Interviewer: How does a nanobody grip a site that sets greasy methionines beside a crowd of charged side chains?

Designer: It has to cover the nonpolar surface while compensating any polar group it cuts off from water. The target here is an MTH1187 family thiamine-binding protein from the TACK group. All structures and outcomes are computed, with none measured in a laboratory.

Interviewer: The target sequence is: MTVVADLSIMPVGEGTSLSKYVKRAVEELKRFGLKVDVGAMSTSVEAETTEEIFKAFEKAKEALFEMGAKRVYMVIKIDERRDKPISIESKKSAVLK

The starting nanobody is: EVQLVESGGGLVQPGGSLRLSCAASGRIGRILAMGWYRQAPGKGRELVAGIFVAGDITGYADSVKGRFTISRDNAKNTLYLQMNSLRPEDTAVYYCAFHIDLEGEDDLVSTNYWGQGTLVTVSS

Computed backbone of the complex, before any changes:
Amino acid sequence: MTVVADLSIMPVGEGTSLSKYVKRAVEELKRFGLKVDVGAMSTSVEAETTEEIFKAFEKAKEALFEMGAKRVYMVIKIDERRDKPISIESKKSAVLK
Amino acid sequence: EVQLVESGGGLVQPGGSLRLSCAASGRIGRILAMGWYRQAPGKGRELVAGIFVAGDITGYADSVKGRFTISRDNAKNTLYLQMNSLRPEDTAVYYCAFHIDLEGEDDLVSTNYWGQGTLVTVSS
């Protein structure tokens, strides 16, 4: 793949149900059809383009508003490499070396 | 490598309080996010509280709002969970988790780490 991105997302404000919203965001990413790796504090995604990443993350965000969130905070990290192939697995291996 | 060590668990009566700590050690790059999960017997892990370091944004599960407070000490790379007004349903193993930015071999990597857990038992 060319792109690996991480999404950390949660609703903000009093009365916010953290676990239900995060679970829904992960479900939307999986439904979008991209390879996903669900981590404790973020979810990693592989894609061919950053456009696919933005579309998937937009859908995850909108799902949280549909659930009743009034404010959603997102932290997005994107790594696009055209000098070599990358994957969630290759990045995991890079830390172990 | 990064190691996370929880402490502060124990046996407490309903209505009591406990303060959990999670200390990070080892090759700590940039911490991006931190949180507490819990797992009751026979159930999956659930996210209890989290902090996104950018913006210092916190969030809580409905079941703990108003009773639990998540906080951190940047200088010590330590995460805390103050648990007040404890109930029997809060009984679980509590795990901390960190999302950390590291330099790997010919790559930049964001990785999640788990602690080994600390047991909290709320019983009369």
């Amino acid at each position: 793949m060319t792109v690996v991105a991480d999404l950390s997302i949660m609703p903000v404000g009093e009365g916010t149900s953290l676990s239900k919203y995060v679970k829904r965001a992960v479900e939307e990413l999986k439904r979008f059809g991209l390879k996903v790796d669900v981590g404790a504090m973020s979810t990693s995604v592989e894609a061919e383009t950053t456009e696919e990443i933005f579309k998937a993350f937009e859908k995850a965000k909108e799902a949280l508003f549909e659930m009743g969130a009034k404010r959603v905070y997102m932290v997005i990290k994107i790594d696009e490499r055209r000098d070599k192939p990358i994957s969630i697995e290759s990045k995991k291996s890079a830390v172990l070396k | 490598e990064v190691q996370l060590v929880e402490s502060g668990g124990g046996l407490v009566q309903p209505g009591g309080s406990l303060r959990l700590s999670c200390a990070a050690s080892g090759r700590i790059g940039r911490i991006l996010a931190m949180g507490w999960y819990r797992q009751a017997p026979g159930k999956g892990r659930e996210l209890v509280a989290g902090i996104f370091v950018a913006g210092d944004i916190t969030g809580y599960a409905d079941s703990v709002k108003g009773r639990f407070t998540i906080s951190r000490d940047n200088a010590k790379n330590t995460l805390y969970l103050q648990m007040n007004s404890l109930r029997p349903e809060d009984t679980a193993v509590y795990y901390c988790a960190f999302h950390i930015d590291l330099e790997g071999e010919d790559d930049l990597v964001s990785t999640n780490y788990w602690g080994q857990g600390t047991l909290v038992t709320v019983s009369s």

Numbering is sequential along each chain. Mutations are in the nanobody, and the residues they touch are the target's. Each step is compared with the parent, the best design so far. What about Ala33 to Asn, Phe52 to Met, Ile57 to Val and Gly59 to Phe?

Designer: Ala33 in CDR1 rests on Met41. In CDR2, Phe52 covers Ser8, Ile9, Met10, Tyr73 and Val75, Ile57 meets Met10 and Tyr73, and Gly59 grazes Met10 and Leu18. The set is predicted to improve binding and becomes the parent. Asn33 adds hydrogen bonds to Ser8 and the Met41 backbone, and Phe59 lies against Met10 and Leu18, while Met52 gives up Val75 and Val57 gives up Met10. No single mutation can take the credit.

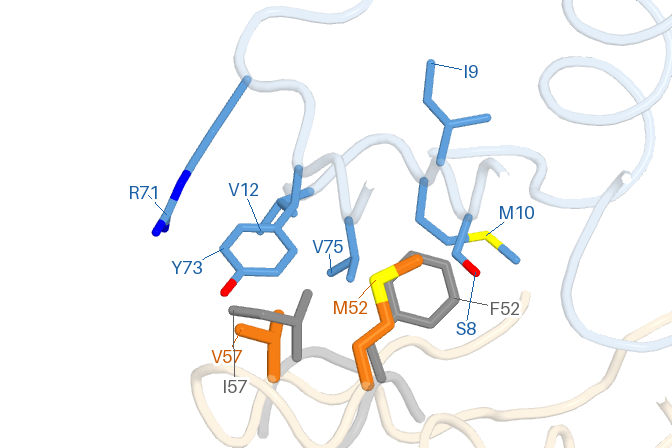
Phe52 to Met and Ile57 to Val near Met10 and Tyr73, with old side chains gray, new ones orange and target residues blue. In every panel, a dashed line is a polar contact in that particular model; the description keeps to bonds found in a majority of the models.

Interviewer: And Leu32 to Glu, Asn33 to Ala, Phe59 to Gly and Leu108 to Ile?

Designer: Leu32 has no lasting partner, Asn33 and Phe59 hold those new contacts, and the Leu108 backbone bonds to Lys91. The combination is predicted to be harmless, and the parent stays. Glu32 skims Lys77 and Ile108 keeps the backbone bond. The contacts gained at 33 and 59 disappear, so they may be dispensable.

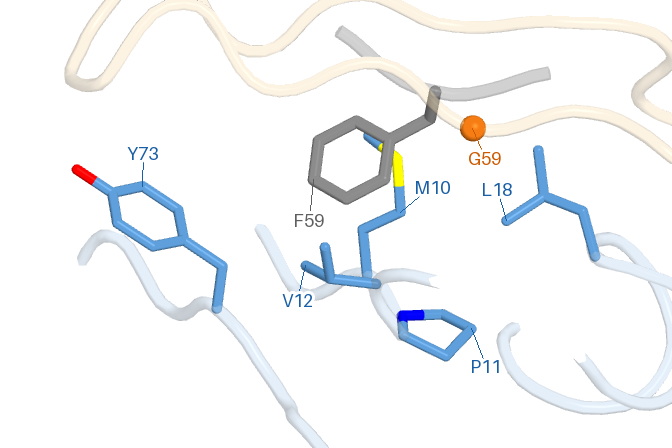
Phe59 to Gly beside Met10 and Leu18.

Interviewer: What does Asp107 to Glu do?

Designer: Asp107, in CDR3, forms salt bridges with Arg81 and Lys91, close to the like-charged Asp79. Glutamate scores above the parent and is carried forward. It keeps those neighbors, adds a bridge to Lys84 and touches Ala94. The extra methylene probably extends its reach into the basic cluster.

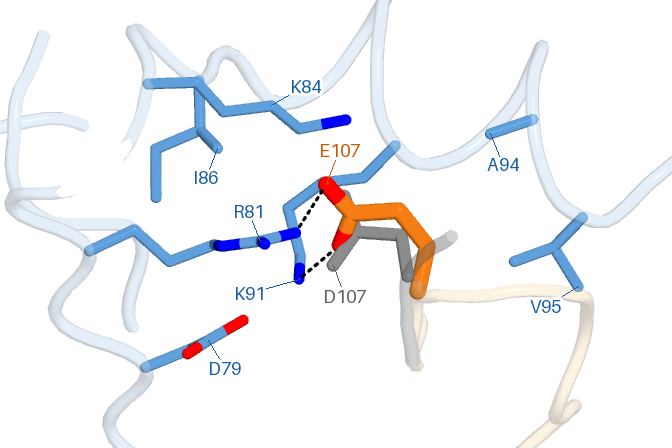
Asp107 to Glu among Asp79, Arg81, Lys84 and Lys91.

Interviewer: How about Asp106 to Ser with Thr111 to Tyr?

Designer: Asp106 bridges Arg81 and Lys84, while Thr111 brushes Lys92. The pair is predicted to be very harmful. Tyr111 meets Lys92 and Val95, but Ser106 has no steady partner. I suspect the lost charge, though the tyrosine could contribute.

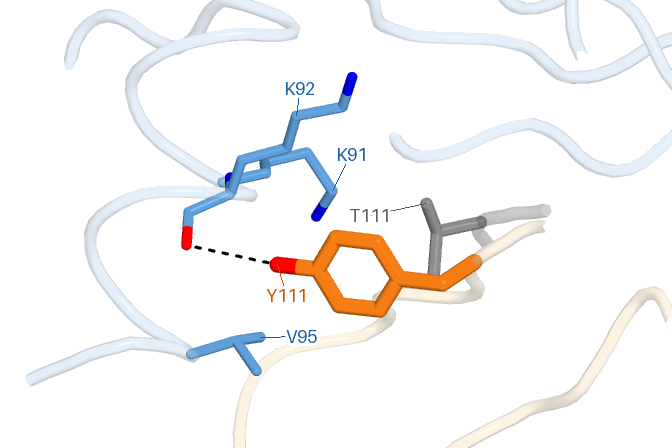
Thr111 to Tyr near Lys92 and Val95.

Interviewer: Take Leu32 to Thr with His99 to Leu.

Designer: Leu32 just reaches Lys77. His99, in CDR3, touches Met41 and hydrogen-bonds to Asp6 and Ser42. Together the mutations are predicted to be helpful, giving a new parent. Thr32 bonds to Lys77, and Leu99 leans on Ser42. The gain might come from the new bond, from leucine being cheaper to bury, or both.

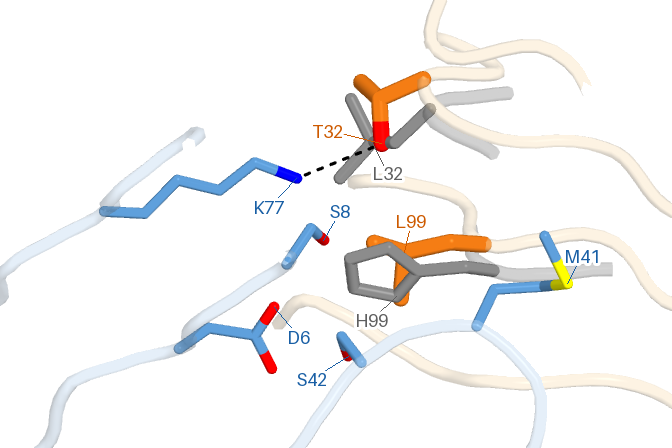
His99 to Leu and Leu32 to Thr near Asp6, Ser42 and Lys77.

Interviewer: What of Ala97 to Val, Gly104 to Tyr, Glu105 to Asp and Asn112 to Leu?

Designer: Within CDR3, Ala97 touches Met41, Gly104 grazes Ala94 and Val95, and Glu105 bonds to Ala94 backbone to backbone. Asn112 lies over Gly39 and Ala40, bonding to Ser42 and the Ala40 and Met41 backbone. This step scores level with the parent. Val97 stays on Met41, Tyr104 covers Ala94 and Val95, and Asp105 bridges Lys97, while Leu112 makes no hydrogen bonds. Gains and losses may cancel.

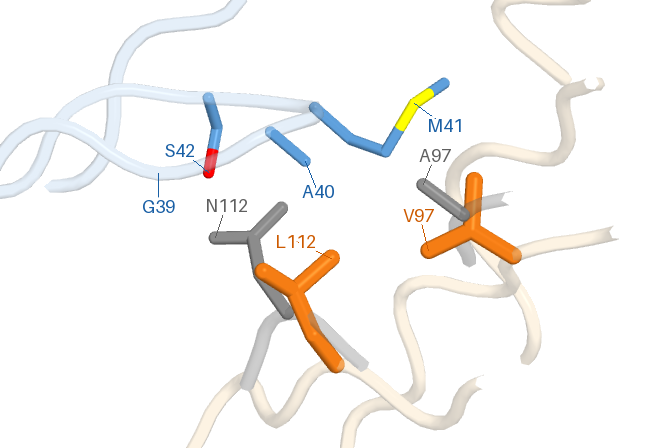
Asn112 to Leu and Ala97 to Val beside Ala40, Met41 and Ser42.

Interviewer: And Leu99 to Lys?

Designer: Leu99 sits against Ser42. Lysine is predicted to impair binding. It bridges Asp6 and bonds to Ser42, but the nanobody's Thr32 loses Lys77. Burying a positive charge near that target lysine may cost more than the bridge repays.

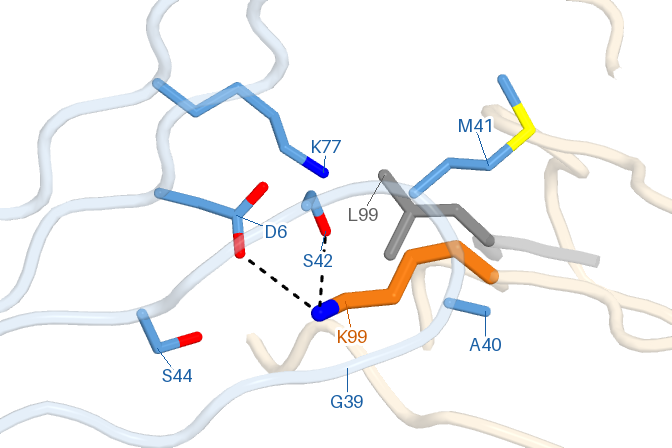
Leu99 to Lys near Asp6, Ser42 and Lys77.

Interviewer: Arg27 to Leu with Leu102 to Val?

Designer: Both meet Val95, Arg27 only faintly. Predicted binding is about unchanged. Leu27 drops away and Val102 keeps the contact, so a smaller nonpolar group apparently suffices there.

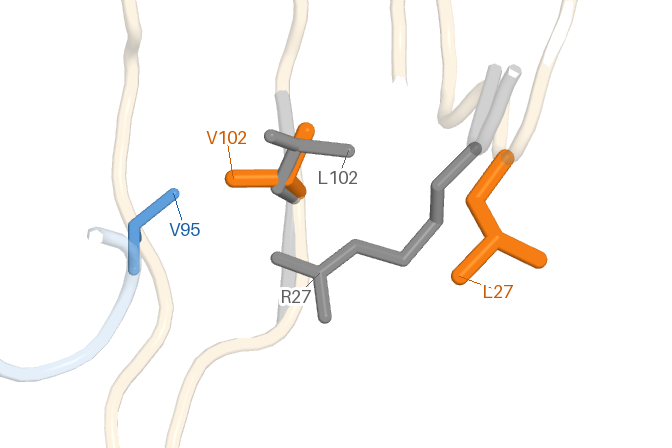
Leu102 to Val and Arg27 to Leu, with Val95.

Interviewer: What happens with Glu107 to Gln?

Designer: Glu107 bridges Arg81, Lys84 and Lys91. The amide scores below the parent. Gln107 still lies against Lys91 and Ala94 but forms no salt bridges. Since the shapes are so similar, charge is the likely difference.

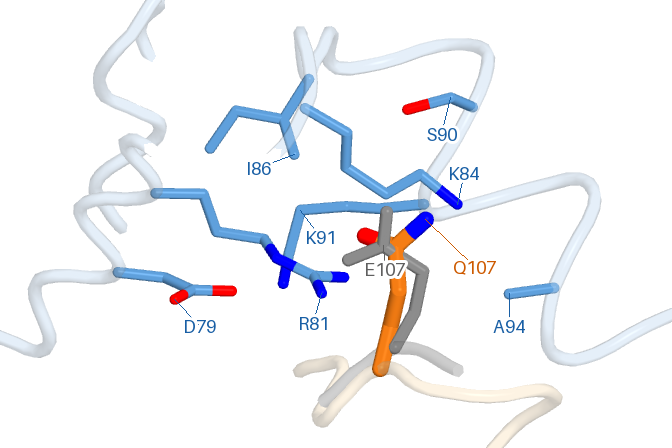
Glu107 to Gln near Arg81, Lys84 and Lys91.

Interviewer: And Glu107 to Lys?

Designer: Replacing that same bridging glutamate with lysine is predicted to impair binding severely. Lys107 holds no stable contact, and the nanobody's neighboring Glu105 and Asp106 lose backbone bonds. The basic cluster presumably repels it, unsettling the loop.

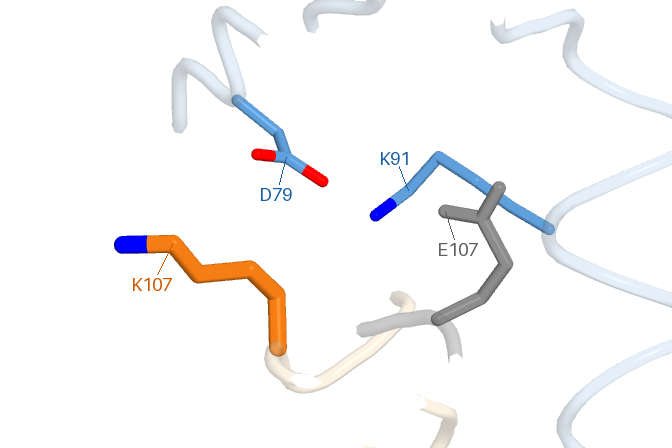
Glu107 to Lys near Asp79 and Lys91, with the old binder laid onto the new pose.

Interviewer: How do Met52 to Phe and Asn112 to Ser fare?

Designer: Met52 covers Ser8, Ile9, Met10 and Tyr73, and Asn112 bonds along Ala40 to Ser42. They are predicted to be harmless, without displacing the parent. Phe52 adds Val75, and Ser112 loses Ser42 but keeps the backbone bonds. Each seems to preserve the essential chemistry.

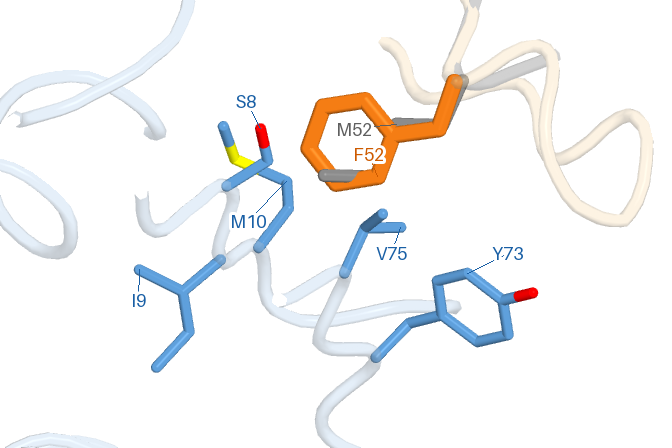
Met52 to Phe against Met10, Tyr73 and Val75.

Interviewer: Consider Gly35 to Trp with Ala97 to Ile.

Designer: Both small residues face Met41, the glycine only just touching. The result scores far below the parent. Trp35 contacts Met10 and Met41, and Ile97 contacts Met41, but the nanobody's Leu99, Ser110 and Asn112 lose contacts. The combined bulk probably crowds the interface.

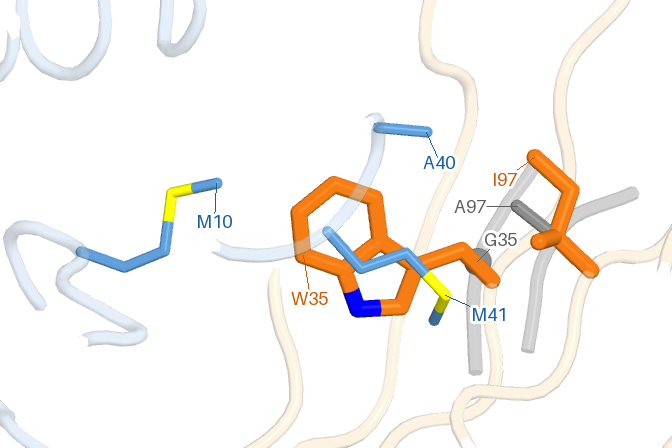
Gly35 to Trp and Ala97 to Ile around Met10 and Met41.

Interviewer: Ser110 to Gln?

Designer: Ser110 touches Asp6 and hydrogen-bonds to Lys77. The swap is predicted to be neutral. Gln110 lies against both without that bond, which suggests the bond is optional.

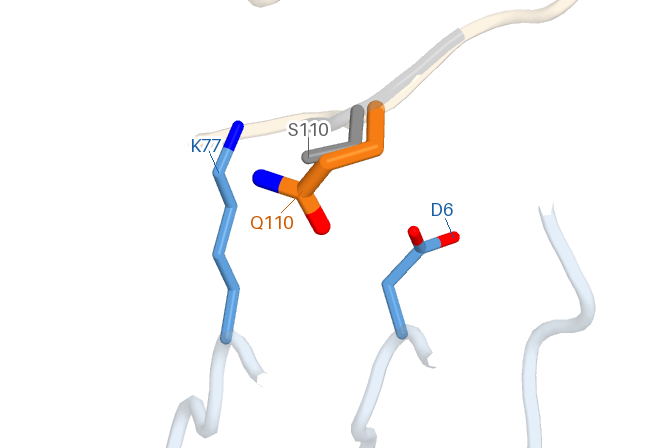
Ser110 to Gln beside Asp6 and Lys77.

Interviewer: What about Glu105 to Asp alone?

Designer: Glu105 bonds to Ala94 through its backbone. Aspartate scores about the same. It rests against Ala94 instead, so this position seems tolerant of a shorter acid.

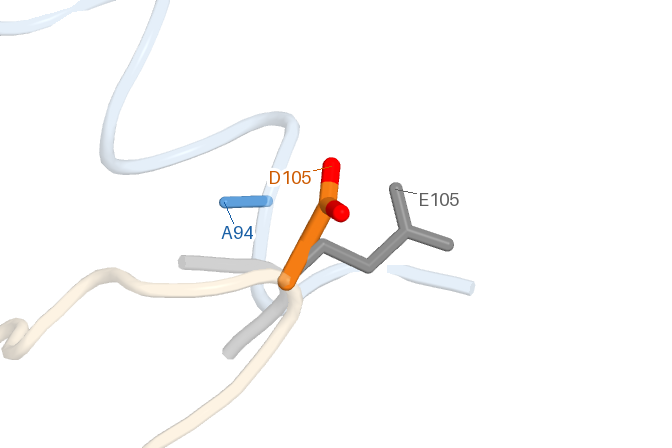
Glu105 to Asp next to Ala94.

Interviewer: And Phe59 to Gly together with Glu105 to Asp?

Designer: Phe59 covers Met10 and Leu18, and Glu105 has its Ala94 bond. No real change in binding is predicted. Asp105 again touches Ala94, while Gly59 hardly reaches the target. The ring apparently adds little, whatever its contacts suggest.

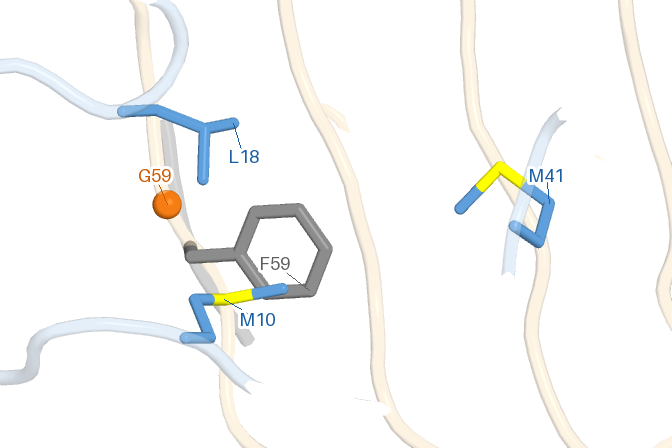
Phe59 to Gly near Met10, Leu18 and Met41.

Interviewer: Asn112 to Leu by itself?

Designer: Asn112 bonds to Ser42 and the Ala40 and Met41 backbone. Here the mutation is predicted to be harmful. Leu112 touches Ala40 and Met41 but cannot satisfy their polar backbone, as serine can. Its companion mutations may have masked that cost earlier.

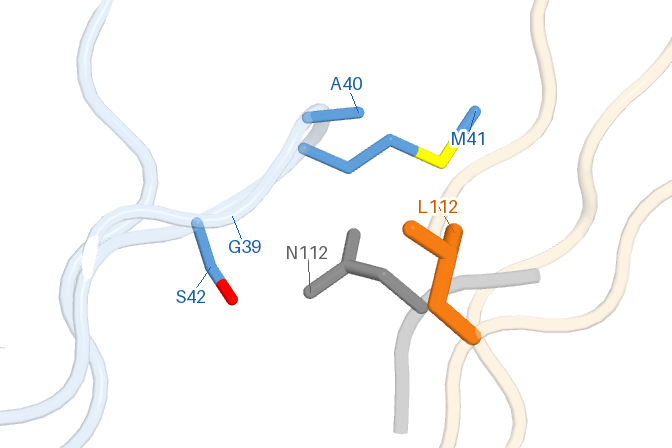
Asn112 to Leu beside Gly39, Ala40, Met41 and Ser42.

Interviewer: How about Leu108 to Asn with Ser110 to Gly?

Designer: The Leu108 backbone bonds to Lys91, and Ser110 meets Asp6 and Lys77. This pair scores far below the parent. Asn108 only grazes Asp79, Gly110 only grazes Asp6 and Lys77, and the nanobody's Glu105 and Asp106 lose backbone bonds. The loop may be losing its shape, through either mutation or both.

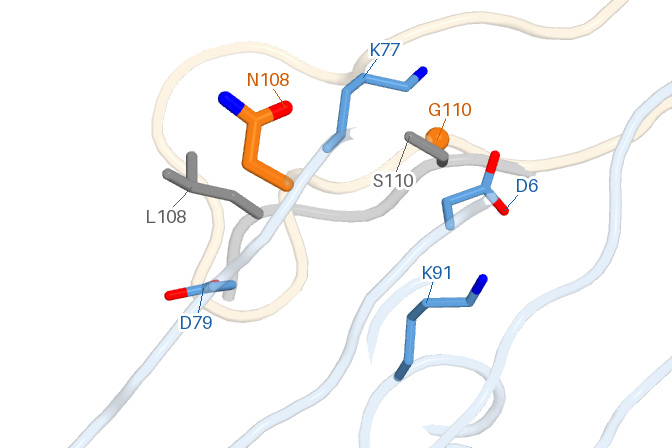
Ser110 to Gly and Leu108 to Asn near Asp6, Lys77, Asp79 and Lys91.

Interviewer: And Met52 to Arg?

Designer: Met52 spreads across Ser8, Ile9, Met10 and Tyr73. Arginine is predicted to impair binding. It keeps only Tyr73, probably because its charge suits this largely nonpolar patch poorly.

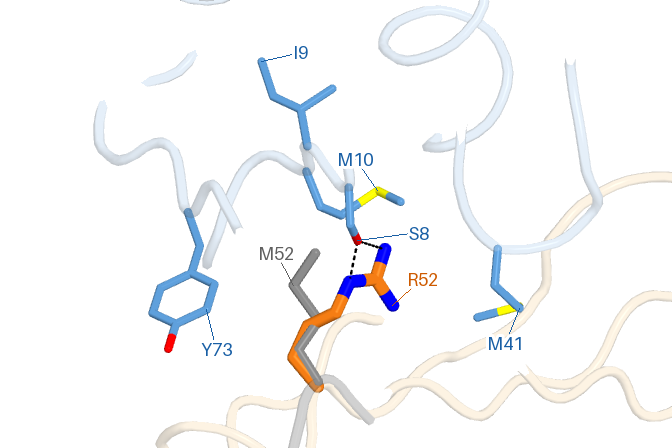
Met52 to Arg near Ser8, Ile9, Met10 and Tyr73.

Interviewer: Which design comes out best?

Designer: The one carrying Thr32, Asn33, Met52, Val57, Phe59, Leu99 and Glu107. It scores far above the start, with a confidently predicted interface.

Its sequence is: EVQLVESGGGLVQPGGSLRLSCAASGRIGRITNMGWYRQAPGKGRELVAGIMVAGDVTFYADSVKGRFTISRDNAKNTLYLQMNSLRPEDTAVYYCAFLIDLEGEDELVSTNYWGQGTLVTVSS

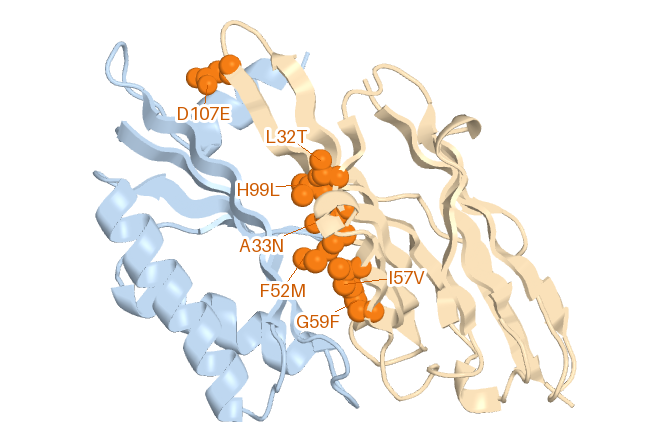
The whole final complex, with the target pale blue, the binder pale orange and side chains that differ from the start as orange spheres.

Interviewer: So what does this target want?

Designer: The predictions favor acidic CDR3 residues facing the target's Arg81, Lys84 and Lys91: glutamate at nanobody position 107 and probably aspartate at 106. They favor methionine or phenylalanine at 52 over the target's Met10 and Tyr73, a small hydrogen-bonding residue at 112, and leucine at 99 together with threonine at 32. Positions 59 and 105 look forgiving. They disfavor positive charge at 52, 99 or 107, combined bulk at 35 and 97, and pairing asparagine at 108 with glycine at 110.